# Binding a Streptomycetaceae ATPase domain with a minibinder

The target is a histidine kinase/HSP90-like ATPase domain-containing protein from Streptomycetaceae, and the starting design is an 80-residue minibinder.

Target: MIEQPPPVQPLGATWARWSVDVQQEDGVTRLRGYVRRKLTEWEYPEDAEQAFVVCLLVTELVGNALRHGKPILDMVDLLIWSSGGTVAVIVSDASPVGPTLTEAGDTDESGRGLALTVASSTACGWCRNRSGKSIWATVGPEPLTQAEHRLGDLTAARAS

Starting design: RSTLSRDFLVDLLSELKPGEVLEVRDEDGDVVFRLFVTKGSSRDGAEFAAALILFAIADNDDDDDFRFRVNGKPTREERR

A model of the two together, with the target as the first chain:
């Protein structure tokens, strides 16, 4: 309850924020559950492709931060926003140094699942400041035909 | 000439095409914000990205100019 005002917001956006201790083994699973519940509260259909993609992004981005942060970090923050049918996933940590800080800003380098994230998002990127860094992706209301075909192909290939 | 106004950023971001990369660099040349457009811009996505840029710039505590590059090239307006 202490982080009331989001530091960044589009007009009319709603948001939710959580933190995960890097030592917590089930942190990604718990965050995914919280995100699903929040998306339902925001009236995104539970079975929609968009909700699936958002949860995929949470899994990949938070998991990447936890893998790269374990020797250094205490916490990883997850922020999600919803506005106009677009959902943004932002994963932040306070590491001043770490594997992700040495990236050239290339999203295909920030974790092995980010190629899938890039393919599933409408835009993605990262930002860096003196407080740490954030990796983010947006999922907008896309034509179901194209997004559905891509995610369907990936899902059928490996059952995840 | 407020190149960092929210309206300017939203307009710039809304013009980006799939496959384009926007970078914001500080005075030392370090990238402080990077965005890759995957499937096209929506207005809400552009507004979100603009808000993120403003947040990143404000939190860097540099009081200097930030430079914008699209696919490594200066935006056509910034350096006139």
């Amino acid at each position: 309850m202490i982080e009331q005002p989001p530091p960044v917001q589009p007009l009319g956006a709603t948001w939710a924020r959580w933190s995960v201790d890097v030592q917590q083994e089930d942190g990604v699973t718990r965050l995914r559950g919280y995100v699903r519940r929040k998306l339902t509260e925001w009236e995104y259909p539970e079975d929609a492709e968009q909700a699936f993609v958002v949860c995929l992004l949470v899994t990949e981005l938070v998991g990447n931060a936890l893998r790269h942060g374990k020797p250094i970090l205490d916490m990883v923050d997850l922020l999600i926003w919803s506005s106009g049918g677009t959902v943004a996933v932002i994963v932040s940590d306070a590491s001043p140094v770490g594997p992700t800080l040495t990236e050239a800003g290339d999203t295909d380098e920030s974790g092995r699942g980010l190629a899938l994230t890039v393919a599933s998002s409408t835009a993605c990127g990262w930002c860096r400041n003196r407080s740490g860094k954030s990796i983010w992706a947006t999922v907008g209301p896309e034509p179901l035909t194209q997004a559905e075909h891509r995610l369907g192909d990936l899902t059928a290939a490996r059952a995840s | 000439r407020s190149t960092l106004s929210r309206d300017f950023l939203v307009d710039l971001l809304s013009e980006l095409k799939p496959g384009e990369v926007l970078e914001v660099r500080d005075e030392d040349g370090d990238v402080v914000f990077r965005l890759f457009v995957t499937k096209g811009s929506s207005r809400d996505g552009a507004e979100f990205a603009a808000a993120l840029i403003l947040f990143a710039i404000a939190d860097n505590d540099d009081d200097d100019d930030f430079r914008f590059r699209v696919n490594g090239k200066p935006t056509r307006e910034e350096r006139r």

The binder's second strand and the following loop form backbone hydrogen bonds with the target strand running from Thr122 to Arg128. The binder's second helix lies across the target's sheet, with Phe48 against target Trp81, Ala88, Ile90, Trp136 and Thr138. Further along this helix, Ala51 and Phe55 meet the target's N-terminal loop.

All structures and effects described here are computational predictions, not measurements. Each trial edits the parent sequence, meaning the best binder up to that point.

## The paired strand, its loop and the second helix

In this binder, K39H/A51F/N60D is predicted to reduce binding, and the parent sequence stays. Binder His39 hydrogen-bonds to the backbone of target Ser121 instead of Ala119 and stops packing against target Thr122. The bulkier Phe51 meets target Pro7 in place of Val8, while binder Asp60 trades a hydrogen bond to the backbone of target Arg128 for a salt bridge with Arg130. The loss cannot be assigned to one edit.

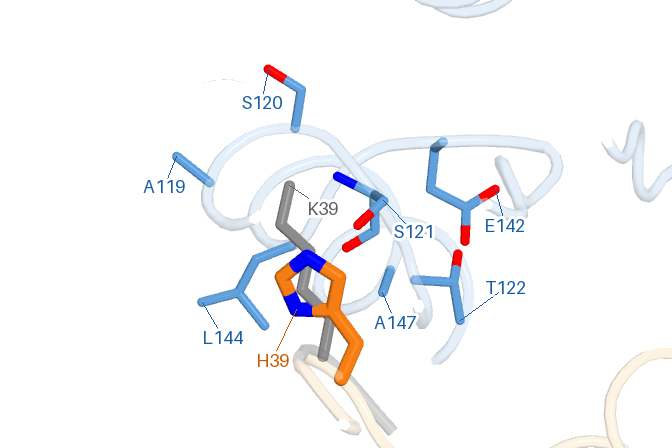
K39H near target Ala119, Ser121 and Thr122, with the old side chain gray, the new one orange and target residues blue. Each close-up shows one of several predicted models, with close polar atoms joined by dashes; the discussion ignores those that don't recur across predictions.

In silico, F36L/D44S should raise affinity for the target, and both edits enter the parent sequence. Leu36, on the binder's paired strand, keeps the contacts with target Val118 and Cys124 and adds Thr102. Ser44, early in the second helix, stays against target Gly84 and gains a hydrogen bond to Thr86. A small, uncharged hydroxyl may suit that spot better than a carboxylate, although either edit could supply the gain.

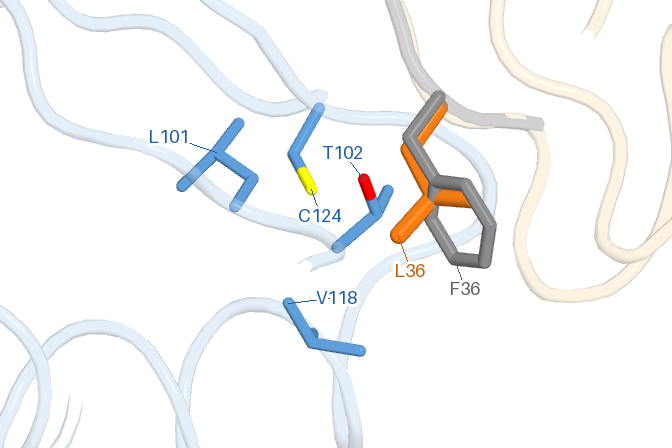
F36L beside target Leu101, Thr102, Val118 and Cys124.

A51E/F55H is predicted to be binding-neutral and is not kept. Binder Glu51 only grazes target Val8, and His55 retains Val8 but loses Pro7. Elsewhere, binder Asp30 gains a salt bridge with target Arg128. This edge of the helix appears to tolerate polar residues, unless the new bridge masks a cost.

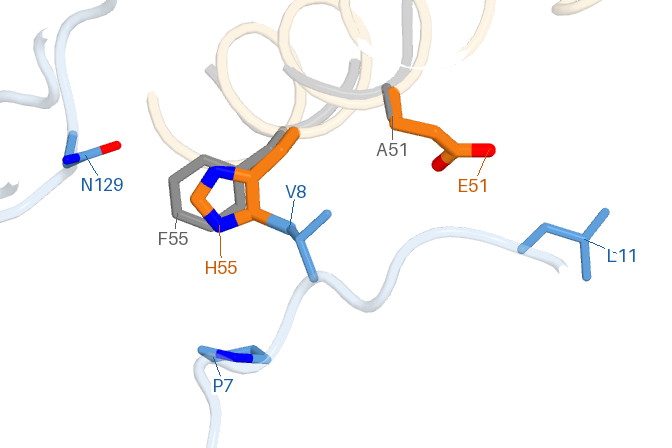
A51E/F55H near target Pro7, Val8 and Asn129.

With L35M/K39R/D59E, the modelled binder is likely tighter than the parent sequence and replaces it. Binder Met35 still rests on target Trp136, Arg39 on target Ser121 and Thr122, and Glu59 on target Asn129 and Arg130. Binder Asn60 adds a hydrogen bond to target Arg128. The longer side chains may reach their partners more comfortably, but such similar contacts do little to explain the gain.

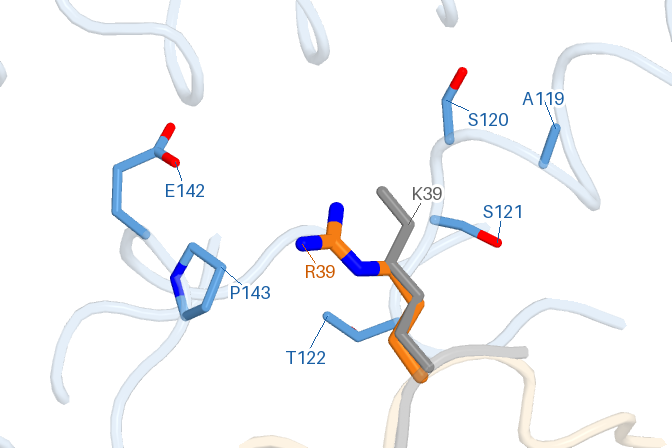
K39R alongside target Ala119, Ser120, Ser121 and Thr122.

## The helix face and its surroundings

In this binder, E20D/V32I/F48V has no predicted effect on binding, so the parent sequence stands. Binder position 20 makes no lasting target contact, and Ile32 preserves the backbone pairing with target Arg128. Binder Val48 gives up the phenylalanine's hydrophobic patch and contacts target Thr86. New packing of binder Met35, Ala51 and Leu52 against target Ala123, Pro10 and Trp81, respectively, may compensate.

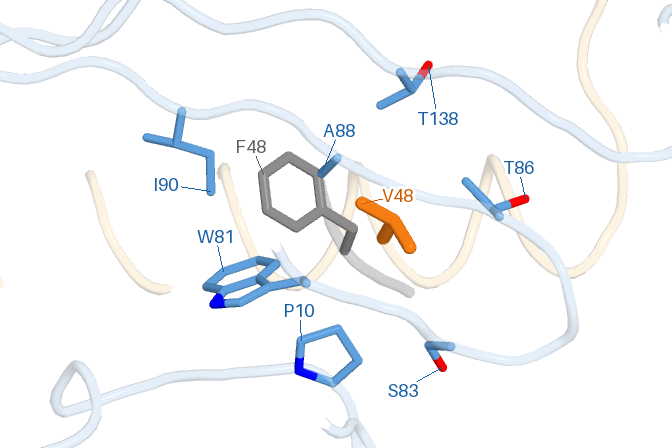
F48V among target Trp81, Thr86, Ala88, Ile90 and Thr138.

In silico, S14H/S44N/A51P should lower affinity sharply, and it is discarded. Binder position 14 stays clear of the target. Asn44 loses the serine's contact with target Gly84 and its hydrogen bond to Thr86, and binder Pro51 shifts from target Val8 and Gln9 to Gln9 and Pro10. Proline lacks the amide hydrogen needed within a helix, so distortion is a plausible cause, alongside the losses at position 44.

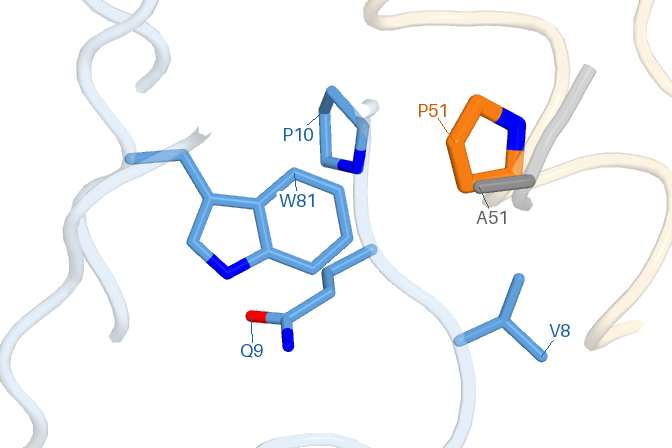
A51P next to target Val8, Gln9, Pro10 and Trp81.

S14I/E47I is binding-neutral in the prediction and is not carried forward. Binder position 14 again has no stable partner, while Ile47 lies against target Pro10 as the glutamate did. A more hydrophobic side chain here brings no evident benefit.

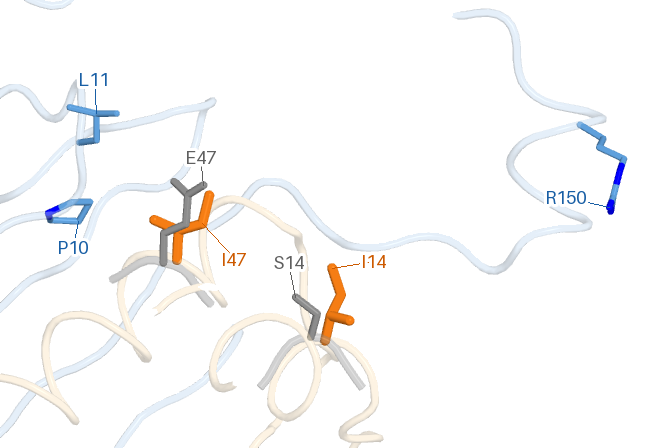
S14I/E47I with target Pro10, Leu11 and Arg150.

## Along the strand and across the sheet

R34Y/T38V/S41Q is expected to bind more tightly than the parent sequence and takes its place. Binder Tyr34 keeps the backbone pairing and packing with target Trp126 and also reaches Leu101. In the binder's loop, Val38 retains the backbone bond to target Thr122 and packs against Ala119 instead of Val118, but sheds the threonine's other hydrogen bonds to target Ser121, Thr122 and Ala123. Binder Gln41 just brushes target Thr122, and Phe48 adds target Val8. Better nonpolar packing may outweigh the lost polar bonds, though no edit is tested alone.

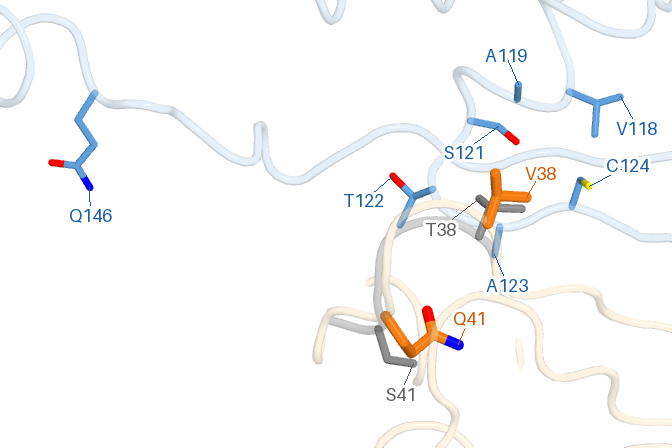
T38V/S41Q near target Val118, Ala119, Ser121, Thr122 and Ala123.

In this binder, E27P/F48V/F55M is predicted to leave binding unchanged and is not adopted. Binder position 27 lies in a loop without a lasting target contact. Val48 contacts only target Trp81 and Thr86, and binder Met55 leaves target Pro7, Val8 and Asn129 for Trp81. Binder Gly45 gains a backbone hydrogen bond to target Thr86, and Ala51 gains target Gln9 and Pro10, suggesting that the helix resettles around the smaller valine.

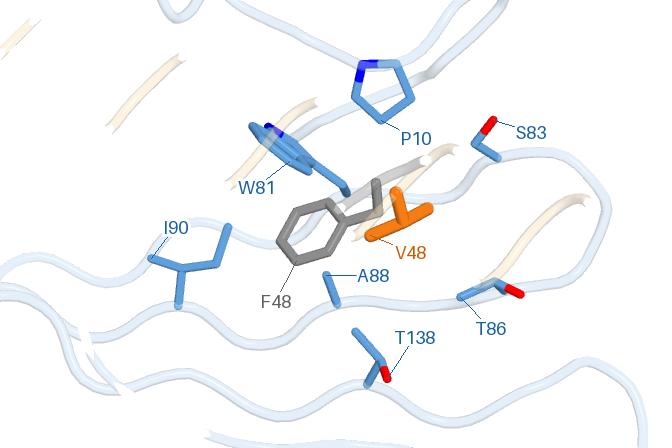
F48V with target Pro10, Trp81, Thr86, Ala88 and Ile90.

In silico, M35L/R39K/F48M should lower affinity, leaving the parent sequence in place. Binder Leu35 still meets target Trp136, and Lys39 keeps the arginine's contacts while adding packing on target Thr122. Binder Met48 moves toward target Pro10, Ser82, Ser83 and Thr86 and away from Val8, Ile90, Trp136 and Thr138. Binder Glu59 also loses its hydrogen bond to the backbone of target Arg130. Poorer packing at position 48 may contribute, but valine is tolerated there, and the reversal of earlier edits could matter as much.

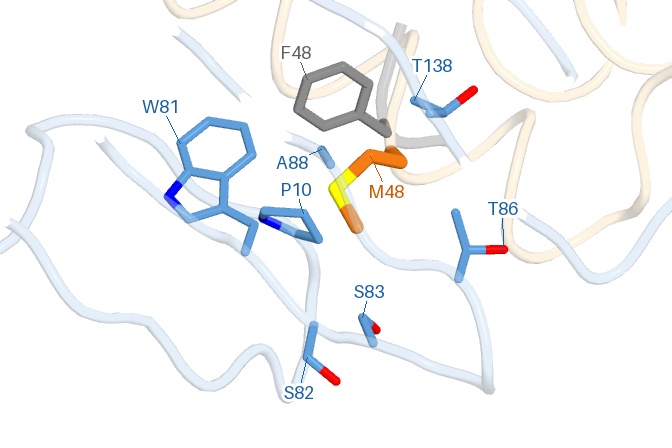
F48M near target Pro10, Trp81, Ser82, Ser83, Thr86 and Ala88.

## The margins of the interface

V32I/F55M is computed to be binding-neutral and is set aside. Binder Ile32 pairs with target Arg128 through the backbone, as valine does. Binder Met55 keeps target Pro7 but loses Val8 and Asn129, suggesting that an aromatic ring is dispensable at this position.

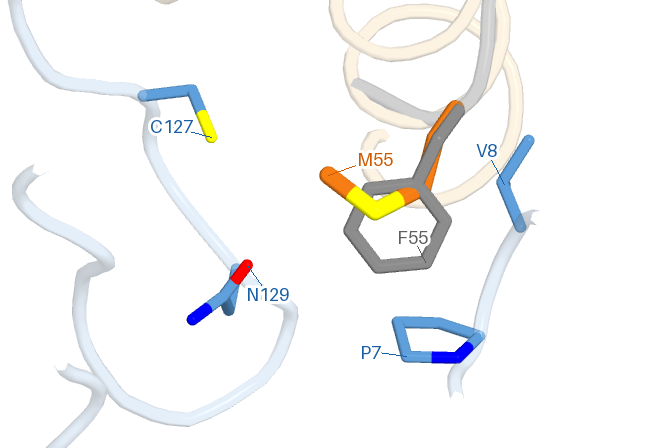
F55M beside target Pro7, Val8, Cys127 and Asn129.

With R39K/S42A/E59M, predicted binding is on par with the parent sequence, which is retained. Binder Lys39 keeps the existing contacts and adds a hydrogen bond to the backbone of target Ser120. Binder Ala42 touches target Pro141 just as serine does. Met59 stays on target Asn129 but loses all contact with Arg130, including a salt bridge, so that charge pair appears nonessential in this combination.

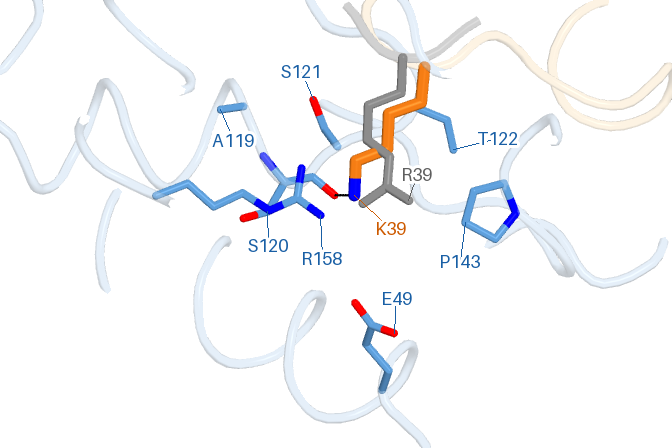
R39K near target Ala119, Ser120, Ser121 and Thr122.

## The tryptophan-lined surface

In this binder, D26E/F48Y is predicted to weaken binding and is dropped. Binder Glu26 maintains the aspartate's loop salt bridge with target Arg128, though binder Asn60 loses its bond to that residue's backbone. Tyr48 keeps target Trp81, Ala88 and Ile90 and gains Pro10, but loses Val8, Trp136 and Thr138. The added hydroxyl may fit poorly in this largely nonpolar patch, although D26E could share the cost.

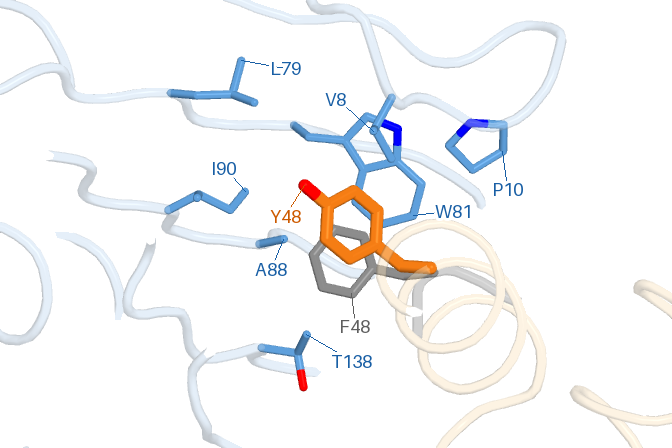
F48Y among target Val8, Pro10, Trp81, Ala88, Ile90 and Thr138.

In silico, M35L/F48V/L52R should greatly lower affinity, and the parent sequence remains. Binder Leu35 makes only glancing contact with target Trp136 and its surroundings, and Val48 keeps just target Trp81 and Ala88. Binder Arg52 leaves target Cys127 and Trp136 for Trp81 and Ile90. Because F48V appears in neutral trials, the likelier causes are a charge placed among hydrophobic residues and the combined loss of packing on target Trp136.

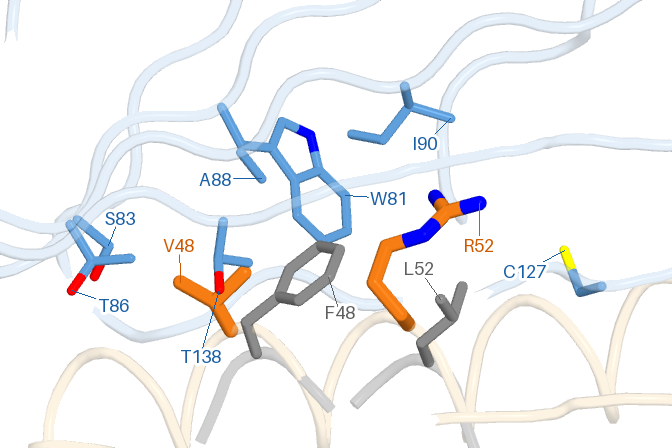
F48V/L52R near target Trp81, Ala88, Ile90 and Cys127.

Y34H/D65V is predicted to be neutral for binding and is not kept. Binder His34 preserves the pairing and packing with target Trp126 but no longer reaches Leu101, and loop position 65 has no lasting target contact. The tyrosine's contact with target Leu101 therefore seems to contribute little.

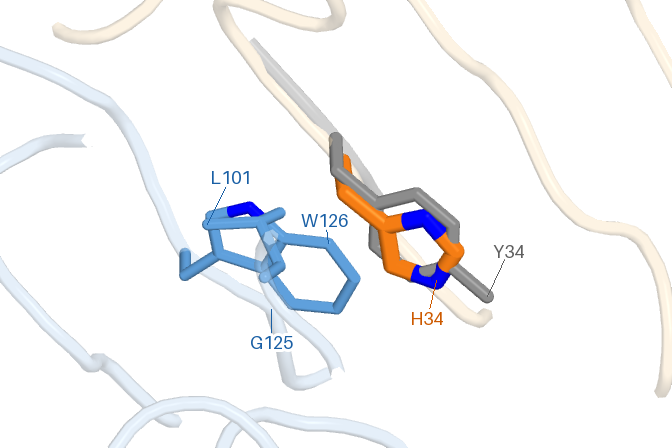
Y34H beside target Leu101, Gly125 and Trp126.

R6Q/L52A is expected to bind about as well as the parent sequence and does not replace it. Position 6, in the binder's first helix, only skims target Pro10 with either residue. Binder Ala52 loses the leucine's packing on target Cys127 and Trp136, and binder Phe33 also loses Cys127. This tolerance suggests that any penalty from arginine at position 52 reflects its charge or bulk more than the missing leucine.

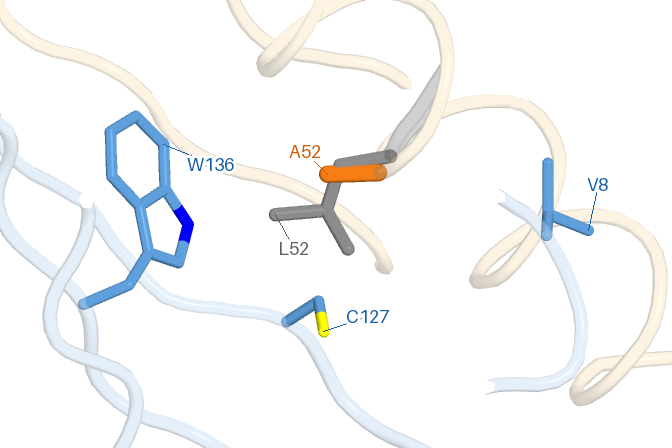
L52A near target Val8, Cys127 and Trp136.

## What the predictions favor

The best design combines F36L/D44S, L35M/K39R/D59E and R34Y/T38V/S41Q. Its modelled interface is confident, and its predicted binding is far better than that of the starting design.

Best design: RSTLSRDFLVDLLSELKPGEVLEVRDEDGDVVFYMLVVRGQSRSGAEFAAALILFAIAENDDDDDFRFRVNGKPTREERR

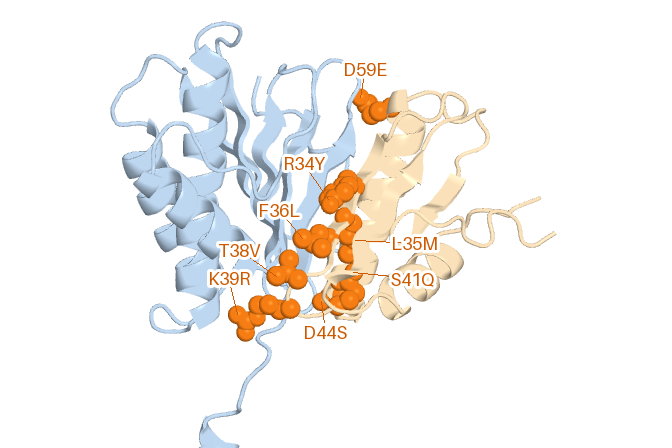
The whole final complex, with the target pale blue, the binder pale orange and side chains that differ from the start as orange spheres.

The predictions favor a binder that pairs with the target's Thr122–Arg128 strand through the backbone at positions 32, 34, 36, 38 and 39, and covers the adjoining sheet with nonpolar side chains. Binder Phe33 and Met35 rest on target Trp136, and both trials that restore Leu35 fare worse, though other edits accompany it. Leucine at 36, valine at 38 and a small hydrogen-bonding serine at 44 each belong to a favored combination. Position 34 accepts tyrosine or histidine against target Trp126, and position 39 accepts arginine or lysine.

On the binder's helix, phenylalanine at 48 spans the hydrophobic patch, and valine is tolerated with apparent repacking. Position 52 accepts leucine or alanine, while positions 47, 55 and 59 are permissive. The predictions argue against arginine at 52, proline or phenylalanine at 51, asparagine at 44, and tyrosine or methionine at 48, as well as the combination containing His39 and Asp60. Each of these warnings rests on edits made together.